Reading a nanobody interface one replacement at a time

The target is a Crp/Fnr family transcriptional regulator from Pseudomonadota, one of a family of bacterial proteins that switch genes on and off by binding DNA. The binder is a nanobody, a single antibody domain that reaches its target mainly through three loops, CDR1, CDR2 and CDR3. Structures and outcomes here are all computed, not measured, so real experiments could tell a different story.

Target sequence: MPPSLQFFMTIGDQLRQCRWFCRCDPAVQQAIAADGRLATLARGQWVYGEGDMATGIVIVLDGMLRLEAAAGEKIVLVGIARAGDAFGQSRQIGGGPRIVTAIASRPSRVLTISDTMLDRIGHRLPALWKATSELVYGQLDASVHGLAQMLSLRPRGRIAARLLTFARDAEVPLSQSDLAELCGLSRKVVSAHLAALEQAGAIRRGYRTIRLRDMAQLSRLVGA
Starting nanobody: QVQLQESGGGLVQAGGSLRLSCTYSGQFYGITMFGWFRQAPGKERETVATIRVSRGITQYADAVKGRFTISRDNAKDTVYLEMNSLKPEDTAVYYCASNGTDPDGQPYQNWGQGTQVTVSS

Predicted complex (target, then binder):
Amino acid sequence: MPPSLQFFMTIGDQLRQCRWFCRCDPAVQQAIAADGRLATLARGQWVYGEGDMATGIVIVLDGMLRLEAAAGEKIVLVGIARAGDAFGQSRQIGGGPRIVTAIASRPSRVLTISDTMLDRIGHRLPALWKATSELVYGQLDASVHGLAQMLSLRPRGRIAARLLTFARDAEVPLSQSDLAELCGLSRKVVSAHLAALEQAGAIRRGYRTIRLRDMAQLSRLVGA
Amino acid sequence: QVQLQESGGGLVQAGGSLRLSCTYSGQFYGITMFGWFRQAPGKERETVATIRVSRGITQYADAVKGRFTISRDNAKDTVYLEMNSLKPEDTAVYYCASNGTDPDGQPYQNWGQGTQVTVSS
């Protein structure tokens, strides 16, 4: 049986899933759609690597990306991006090199807007700079909040926080190994806590996915 | 642009060893990752191993951990895949890949042409 969407979506329809894109002025939306570059990625292929001096914004049209960072001798998962998400930054607004590696975890399509392209659009349409600033702030805000949660919460609370952060329509597209990386916990510890949450009726585990069943229980673990 | 060329494929018996080489040439500043991928007939291309350029951190698919080693020799502009304890399941075309950036600063992925590895039982 085909996926639940059942129809091919146009690039325009896929862009309209992205709230950041939809909040842009119509002229900015047109410029991004016209000048952005499509890239198709197979599982395991990457968009860019940590440290790359070529920056810009990425909109995920379809699929899912892992966002990974090096910490010492390890590579850790620090976030995901899926259809409708926008991420990245621009050196045009004072940024530096890429801070994460972006890798497709399943077949994916992305629209990329390079620094050069952002510069051309922004000189014509200054509203672009406000939109890019808002995107960067949103990513910073989420990162600081997530850091505070990982520093202050007990293991079950960290797991609940990540589940709430990455849920869309009560579905979390993360494996137990992904959650372990995101929480700084062993897979064995994560598995035990997920079993407890499932017994309490807060979640249901699936293949490489977790369904949230009681948001209030999870919220209490984060907020308590 | 970066050009990638694989070599070292061939026919080998199960339990044997093989070393693949990937030489890279052209404009290769800004590359941050290399990887080996493989594709068996009728199957999707899959990641085998990756190496981060700046820190040398490696990652491996579960199916090859402990048997395969990715490494890079900066002096020779070459990335290697050492394959030990080969199994018939390892039979595939092996591709070298790197990240890159086109002249407009847009990201893309470079691919080699591939080299055949056949493991007979």

Residues are numbered sequentially along each chain. In the modelled complex, the nanobody sits across strands and loops of the target. The target's Trp46 is a central landmark, touched by the binder's Met33 (CDR1), Phe37 (framework), Asn99 and Gln109 (both CDR3). To one side, Arg52 in CDR2 forms a salt bridge with the target's Glu68, while Ile57 and Gln59 rest against Ile75. To the other, CDR3 pairs Asp102 with the target's Arg37 and hydrogen-bonds Gln106 to Thr112.

Each step below tests replacements on the parent, meaning the best design so far.

1. Problem: Is binding to the target worse or better with Met33→Phe, Phe34→Trp and Arg52→Lys?
Solution: Much worse, by prediction, so the parent stays. In the parent, Met33 lies against the target's Trp46 and Thr101, Phe34 only grazes Trp46, and Arg52 holds Glu68 and Thr101. The model finds no reliable placement for the variant, so its new contacts can't be read. The larger rings at 33 and 34 may crowd the space beside Trp46.

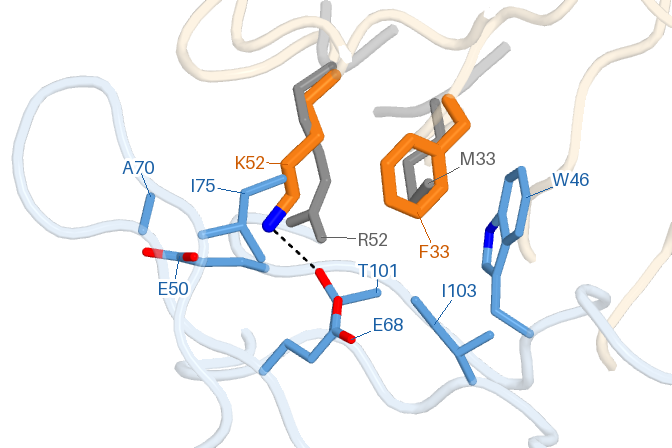
Met33→Phe and Arg52→Lys, with the old side chain in gray, the new one in orange and target residues including Trp46, Glu68 and Thr101 in blue. Here and below, any dashes link polar atoms that lie close in one sampled model; the text goes by what most predictions agree on, which may be fewer bonds.

2. Problem: After Gly30→Ala, Gly35→Val and Asp104→Ala, how well does this binder bind?
Solution: Probably far less well than before; the parent is kept. Gly30 and Gly35, both in CDR1, make only slight contact with the target's Asp52 and Trp46. Asp104 in CDR3 uses its backbone to hydrogen-bond Ser114. The variant's pose is too uncertain to show which contacts survive. One plausible problem is position 35, where valine puts a side chain into space that glycine leaves empty.

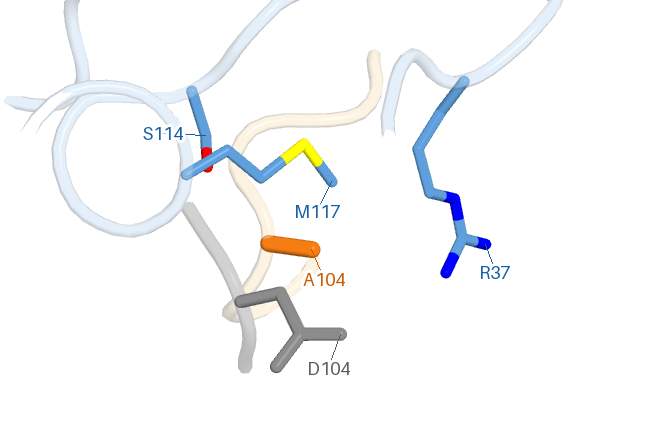
Asp104→Ala, near the target's Arg37, Ser114 and Met117.

3. Problem: Do Arg52→Tyr, Arg55→Tyr and Asn99→Tyr cost us anything in binding to the target?
Solution: Yes, a great deal of binding is predicted to be lost, and the parent stands. Arg52 bridges to Glu68, Arg55 brushes past Glu50 and Gly72, and Asn99 leans on Trp46. With three tyrosines the model can't settle on a pose. Tyrosine carries no positive charge, which may matter at 55, close to the target's acidic Glu50.

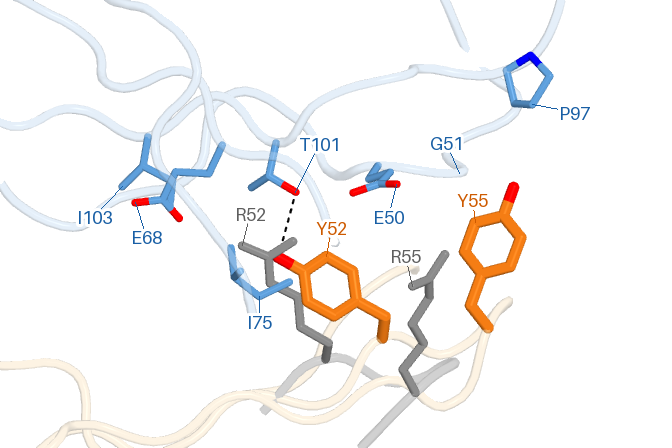
Arg52→Tyr and Arg55→Tyr, with the target's Glu50, Glu68, Ile75 and Thr101.

4. Problem: How would binding to the target shift if the binder took on Gly56→Asp, Asp104→Gly and Gln106→Glu?
Solution: It would likely weaken sharply, so none of the three is carried forward. Gly56 in CDR2 has no lasting contact with the target. Asp104 offers its backbone hydrogen bond to Ser114, and Gln106 touches Arg37, Thr112 and Ser114 while hydrogen-bonding to Thr112. No dependable pose emerges, and the parent's contacts don't say which replacement hurts most. Glycine does remove the acidic side chain at 104, as alanine did earlier, and that may be part of it.

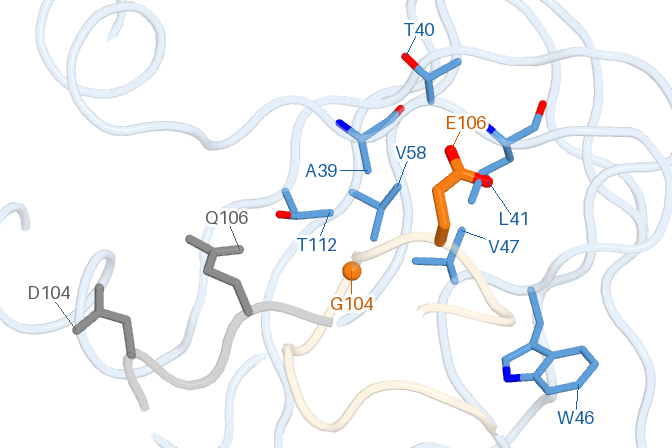
Gln106→Glu and Asp104→Gly, laid onto the parent's pose, with the target's Trp46, Val47 and Thr112.

5. Problem: I wonder if you could help me understand the effect of Gly35→Thr and Pro107→Ser on how well the binder recognises the target.
Solution: Recognition suffers badly, according to the model, and the parent remains. Gly35 sits close to Trp46 with little contact, while Pro107 in CDR3 rests on the target's Val47 and Thr112. The variant has no pose worth trusting. Serine is smaller and more polar than proline, so it probably covers greasy Val47 less well, though threonine at 35 could be equally to blame.

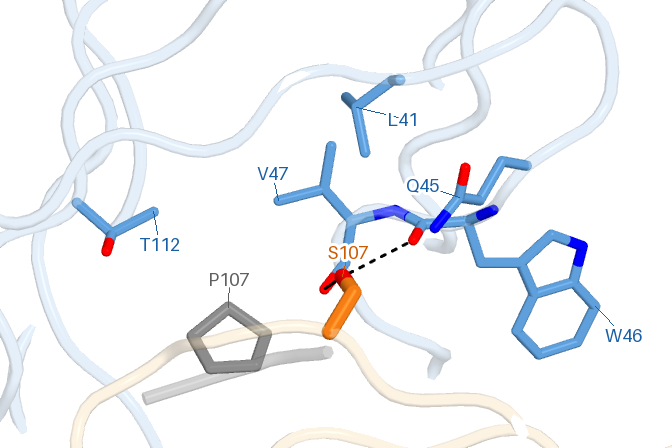
Pro107→Ser, beside the target's Val47 and Thr112.

6. Problem: Should I expect Ile57→Leu and Gln109→Met to leave binding to the target intact, or change it?
Solution: Change it, greatly for the better, the model predicts; both replacements join the parent. Leu57 keeps the contacts of Ile57 with the target's Glu73 and Ile75. Met109 still covers Gln45 and Trp46 but gives up a hydrogen bond to the backbone of Trp46. Elsewhere, the binder's Thr32 gains a hydrogen bond to Asp52, and Met33 reaches Gly49. A nonpolar methionine may simply suit the face of Trp46 better than a polar glutamine.

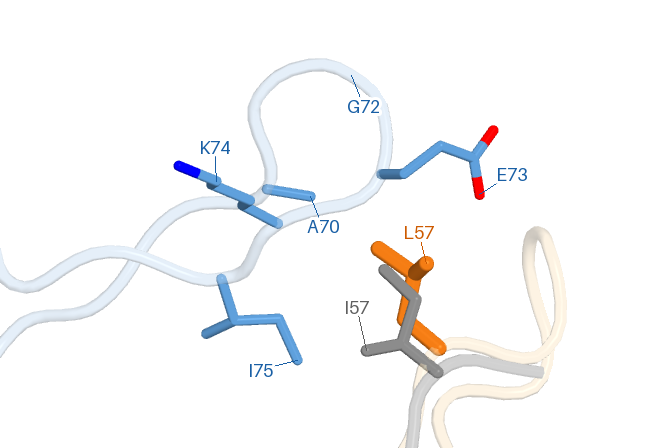
Ile57→Leu, against the target's Glu73, Lys74 and Ile75.

7. Problem: Is binding to the target worse or better with Leu57→Trp, Ser98→Asn and Asp102→Gly?
Solution: Far worse, the prediction says, and the parent is unchanged. Leu57 packs against Glu73 and Ile75, Ser98 in CDR3 skims Trp46, and Asp102 forms a salt bridge with the target's Arg37. The variant's placement is unclear, but glycine has no side chain to make that salt bridge, a likely contributor to the loss.

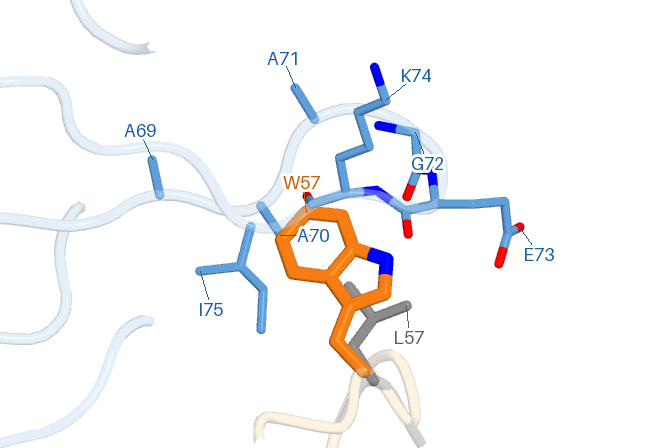
Leu57→Trp, laid onto the parent's pose, near the target's Gly72, Glu73 and Ile75.

8. Problem: After Gly35→Leu and Arg55→His, how well does this binder bind?
Solution: Probably much less well than before, so the parent holds its place. Gly35 again has only light contact with Trp46, and Arg55 now hydrogen-bonds to the backbone of the target's Gly72. The new pose can't be relied on. Histidine is shorter than arginine and mostly uncharged at neutral pH, so it may not replace what Arg55 does here.

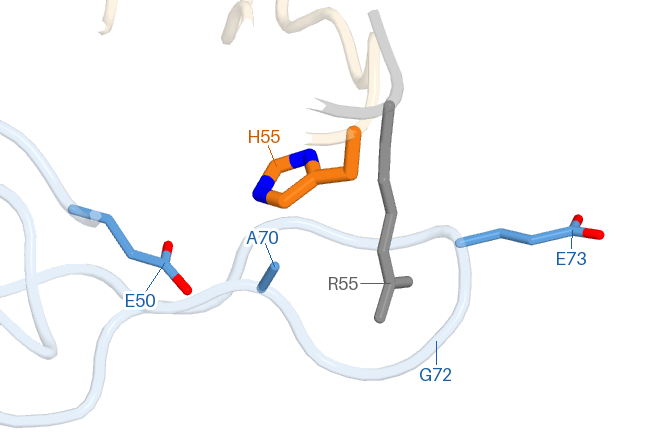
Arg55→His, with the target's Glu50, Ala70 and Gly72.

9. Problem: Do Gly35→Ser and Arg52→Lys cost us anything in binding to the target?
Solution: Yes, a large loss of binding is predicted, and neither is kept. This time the contacts are readable. Ser35 actually gains packing on Trp46. Lys52 keeps a hydrogen bond to the target's Thr101 but drops the salt bridge with Glu68 and the packing on Ile75 and Thr101. Lysine has the same charge as arginine but a smaller head group, which may explain its weaker hold.

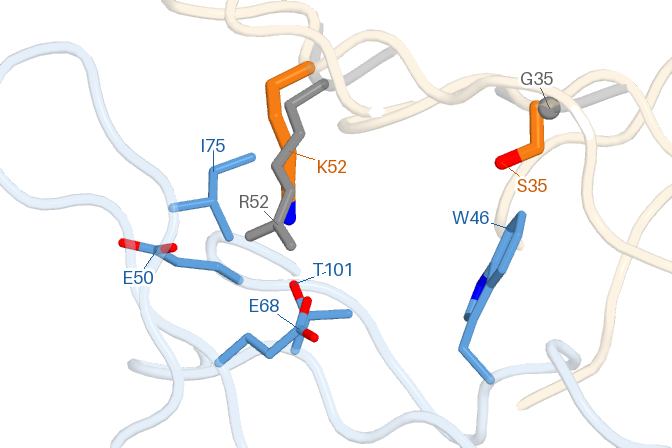
Arg52→Lys and Gly35→Ser, with the target's Trp46, Glu68, Ile75 and Thr101.

10. Problem: How would binding to the target shift if the binder took on Gly35→Ile and Gly105→Val?
Solution: It would probably weaken severely; the parent carries on. Gly35 lies near Trp46, and Gly105 in CDR3 passes close to the target's Ala54 and Ser114. The model gives no firm pose for the variant. Both replacements swap a glycine for a bulky branched side chain, and tight quarters may not allow it.

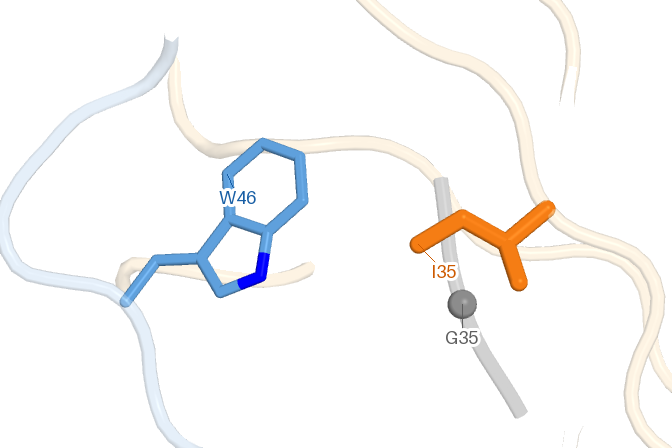
Gly35→Ile, beside the target's Trp46.

11. Problem: I wonder if you could help me understand the effect of Arg52→Tyr and Gln106→Tyr on how well the binder recognises the target.
Solution: Recognition improves, by prediction, and both tyrosines enter the parent. Tyr52 loses the salt bridge with Glu68 and the hydrogen bond to Thr101 but still packs on Ile75 and Thr101. Tyr106 gives up the hydrogen bonds of Gln106, keeps its packing on Arg37, Thr112 and Ser114, and adds Ile113. Broad aromatic packing may outweigh the lost polar contacts, although the pair can't be separated.

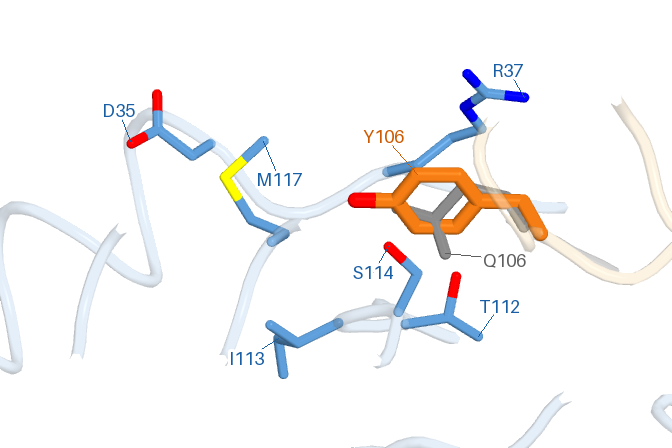
Gln106→Tyr, among the target's Arg37, Thr112, Ile113 and Ser114.

12. Problem: Should I expect Met33→Leu, Phe34→Leu and Gly100→Ser to leave binding to the target intact, or change it?
Solution: Change it, for the better, the model suggests, and all three are carried forward. Leu33 keeps the contacts of Met33 with Trp46, Gly49 and Thr101. Leu34 still grazes Trp46, and Ser100 in CDR3, like the glycine before it, has no steady contact. The visible gains lie nearby: Thr32 packs on Gly49 and Glu50, and Tyr52 hydrogen-bonds to Glu68. Why these replacements would bring that about is not clear from the contacts.

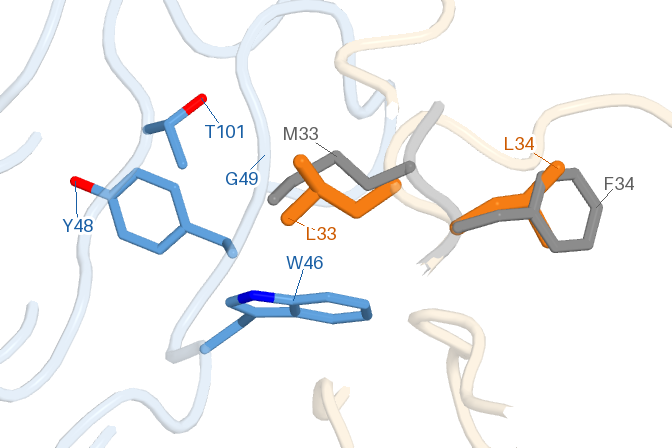
Met33→Leu and Phe34→Leu, with the target's Trp46, Gly49 and Thr101.

13. Problem: Is binding to the target worse or better with Gly35→Val and Ser98→Arg?
Solution: Much worse, as predicted, so the parent is retained. Val35 gains packing on Trp46, Arg98 touches it as lightly as Ser98 did, and the binder's Glu44 picks up a salt bridge with the target's Arg43. In exchange, Thr32 loses Gly49 and Ala97 loses Trp46. The added bulk at 35 may push these neighbours out of place.

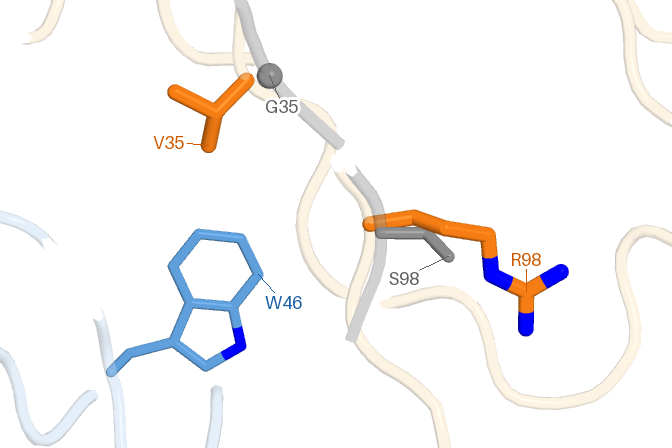
Gly35→Val and Ser98→Arg, around the target's Trp46.

14. Problem: After Leu33→Ile, Ala97→Val and Tyr106→Leu, how well does this binder bind?
Solution: Probably far less well than before, and the parent is untouched. Ile33 loses contact with the target's Thr101, while Val97 still packs on Trp46. Leu106 keeps Arg37 and Thr112 but loses Ile113, Ser114 and a hydrogen bond to the backbone of Asp35. Leucine has no hydroxyl and can't make that bond, a likely part of the loss. Tyr52 also lets go of Glu68.

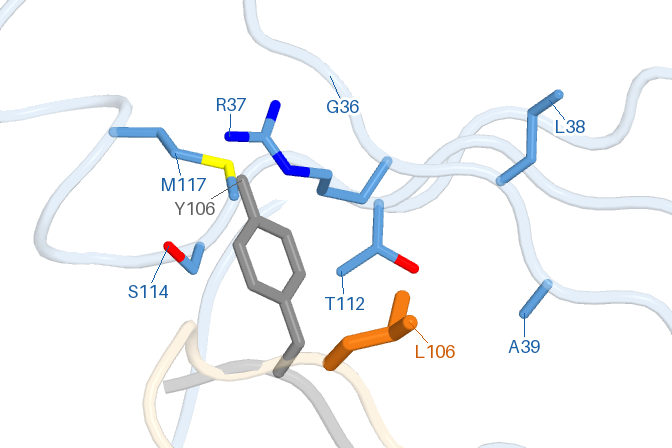
Tyr106→Leu, near the target's Arg37, Thr112 and Ser114.

15. Problem: Do Tyr52→Arg and Asn99→Gln cost us anything in binding to the target?
Solution: Yes, some binding is predicted to be lost, and the parent stays. Arg52 recovers the salt bridge with Glu68 and the hydrogen bond to Thr101, so its own contacts don't explain the decline. Gln99 trades a hydrogen bond to Asp52 for contacts with Val47 and Tyr48. Meanwhile Arg55 loses its salt bridge with the target's Glu50, and that lost charge pairing may count against the variant.

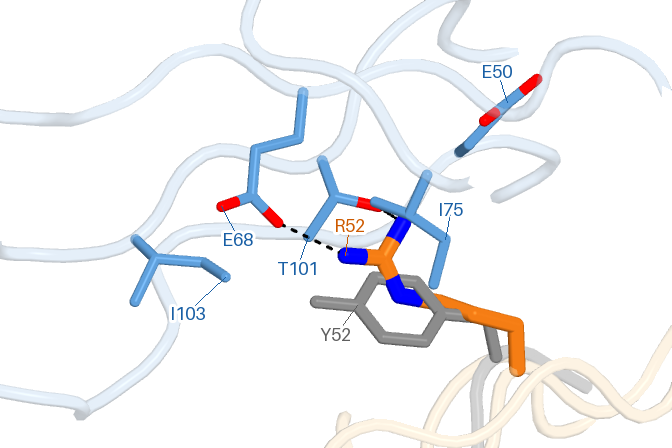
Tyr52→Arg, with the target's Glu50, Glu68, Ile75 and Thr101.

The overall best is therefore the parent from step 12, carrying Leu33, Leu34, Tyr52, Leu57, Ser100, Tyr106 and Met109. It is predicted to bind far better than the starting design.

Final nanobody: QVQLQESGGGLVQAGGSLRLSCTYSGQFYGITLLGWFRQAPGKERETVATIYVSRGLTQYADAVKGRFTISRDNAKDTVYLEMNSLKPEDTAVYYCASNSTDPDGYPYMNWGQGTQVTVSS

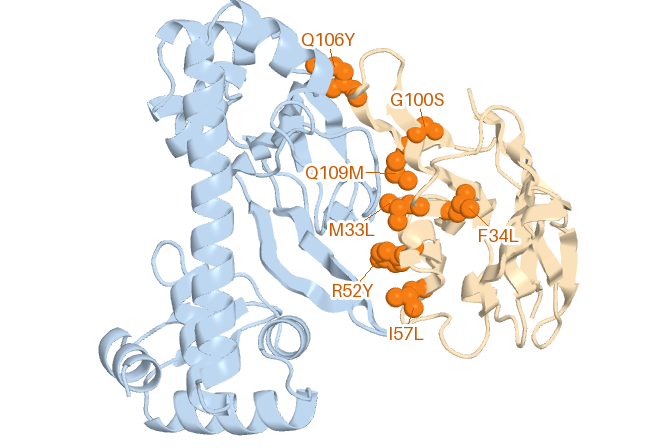
The whole final complex, with the target in pale blue, the binder in pale orange and the side chains that differ from the start as orange spheres.

What does this target want from a binder? The predictions favor a nonpolar patch over the target's Trp46, built from Leu33, Phe37, Ala97 and Met109. Position 33 seems particular: leucine appears in a gain, phenylalanine and isoleucine only in losses. Position 35 is best left as glycine. Valine, threonine, leucine, serine and isoleucine all came with large predicted losses, though always alongside other replacements.

In CDR2, the predictions favor a medium-sized nonpolar side chain at 57, against Ile75, and tyrosine at 52, able to pack there and reach Glu68. Tyrosine at 52 also appeared in a losing trio, so its value may depend on its neighbours. Lysine there did poorly both times. Arginine at 55 suits acidic Glu50, and neither tyrosine nor histidine stood in for it successfully.

In CDR3, it looks wise to keep acidic residues at 102 and 104, facing the target's Arg37, and tyrosine at 106, which combines packing with a hydrogen bond. Glutamate and leucine at 106 both appeared in losing sets. Asn99 and Pro107 also look worth keeping. Because every step combined replacements, these are leanings rather than isolated effects. The broadest caution is against filling glycine positions close to the target, and against giving up charge pairs without good packing in return.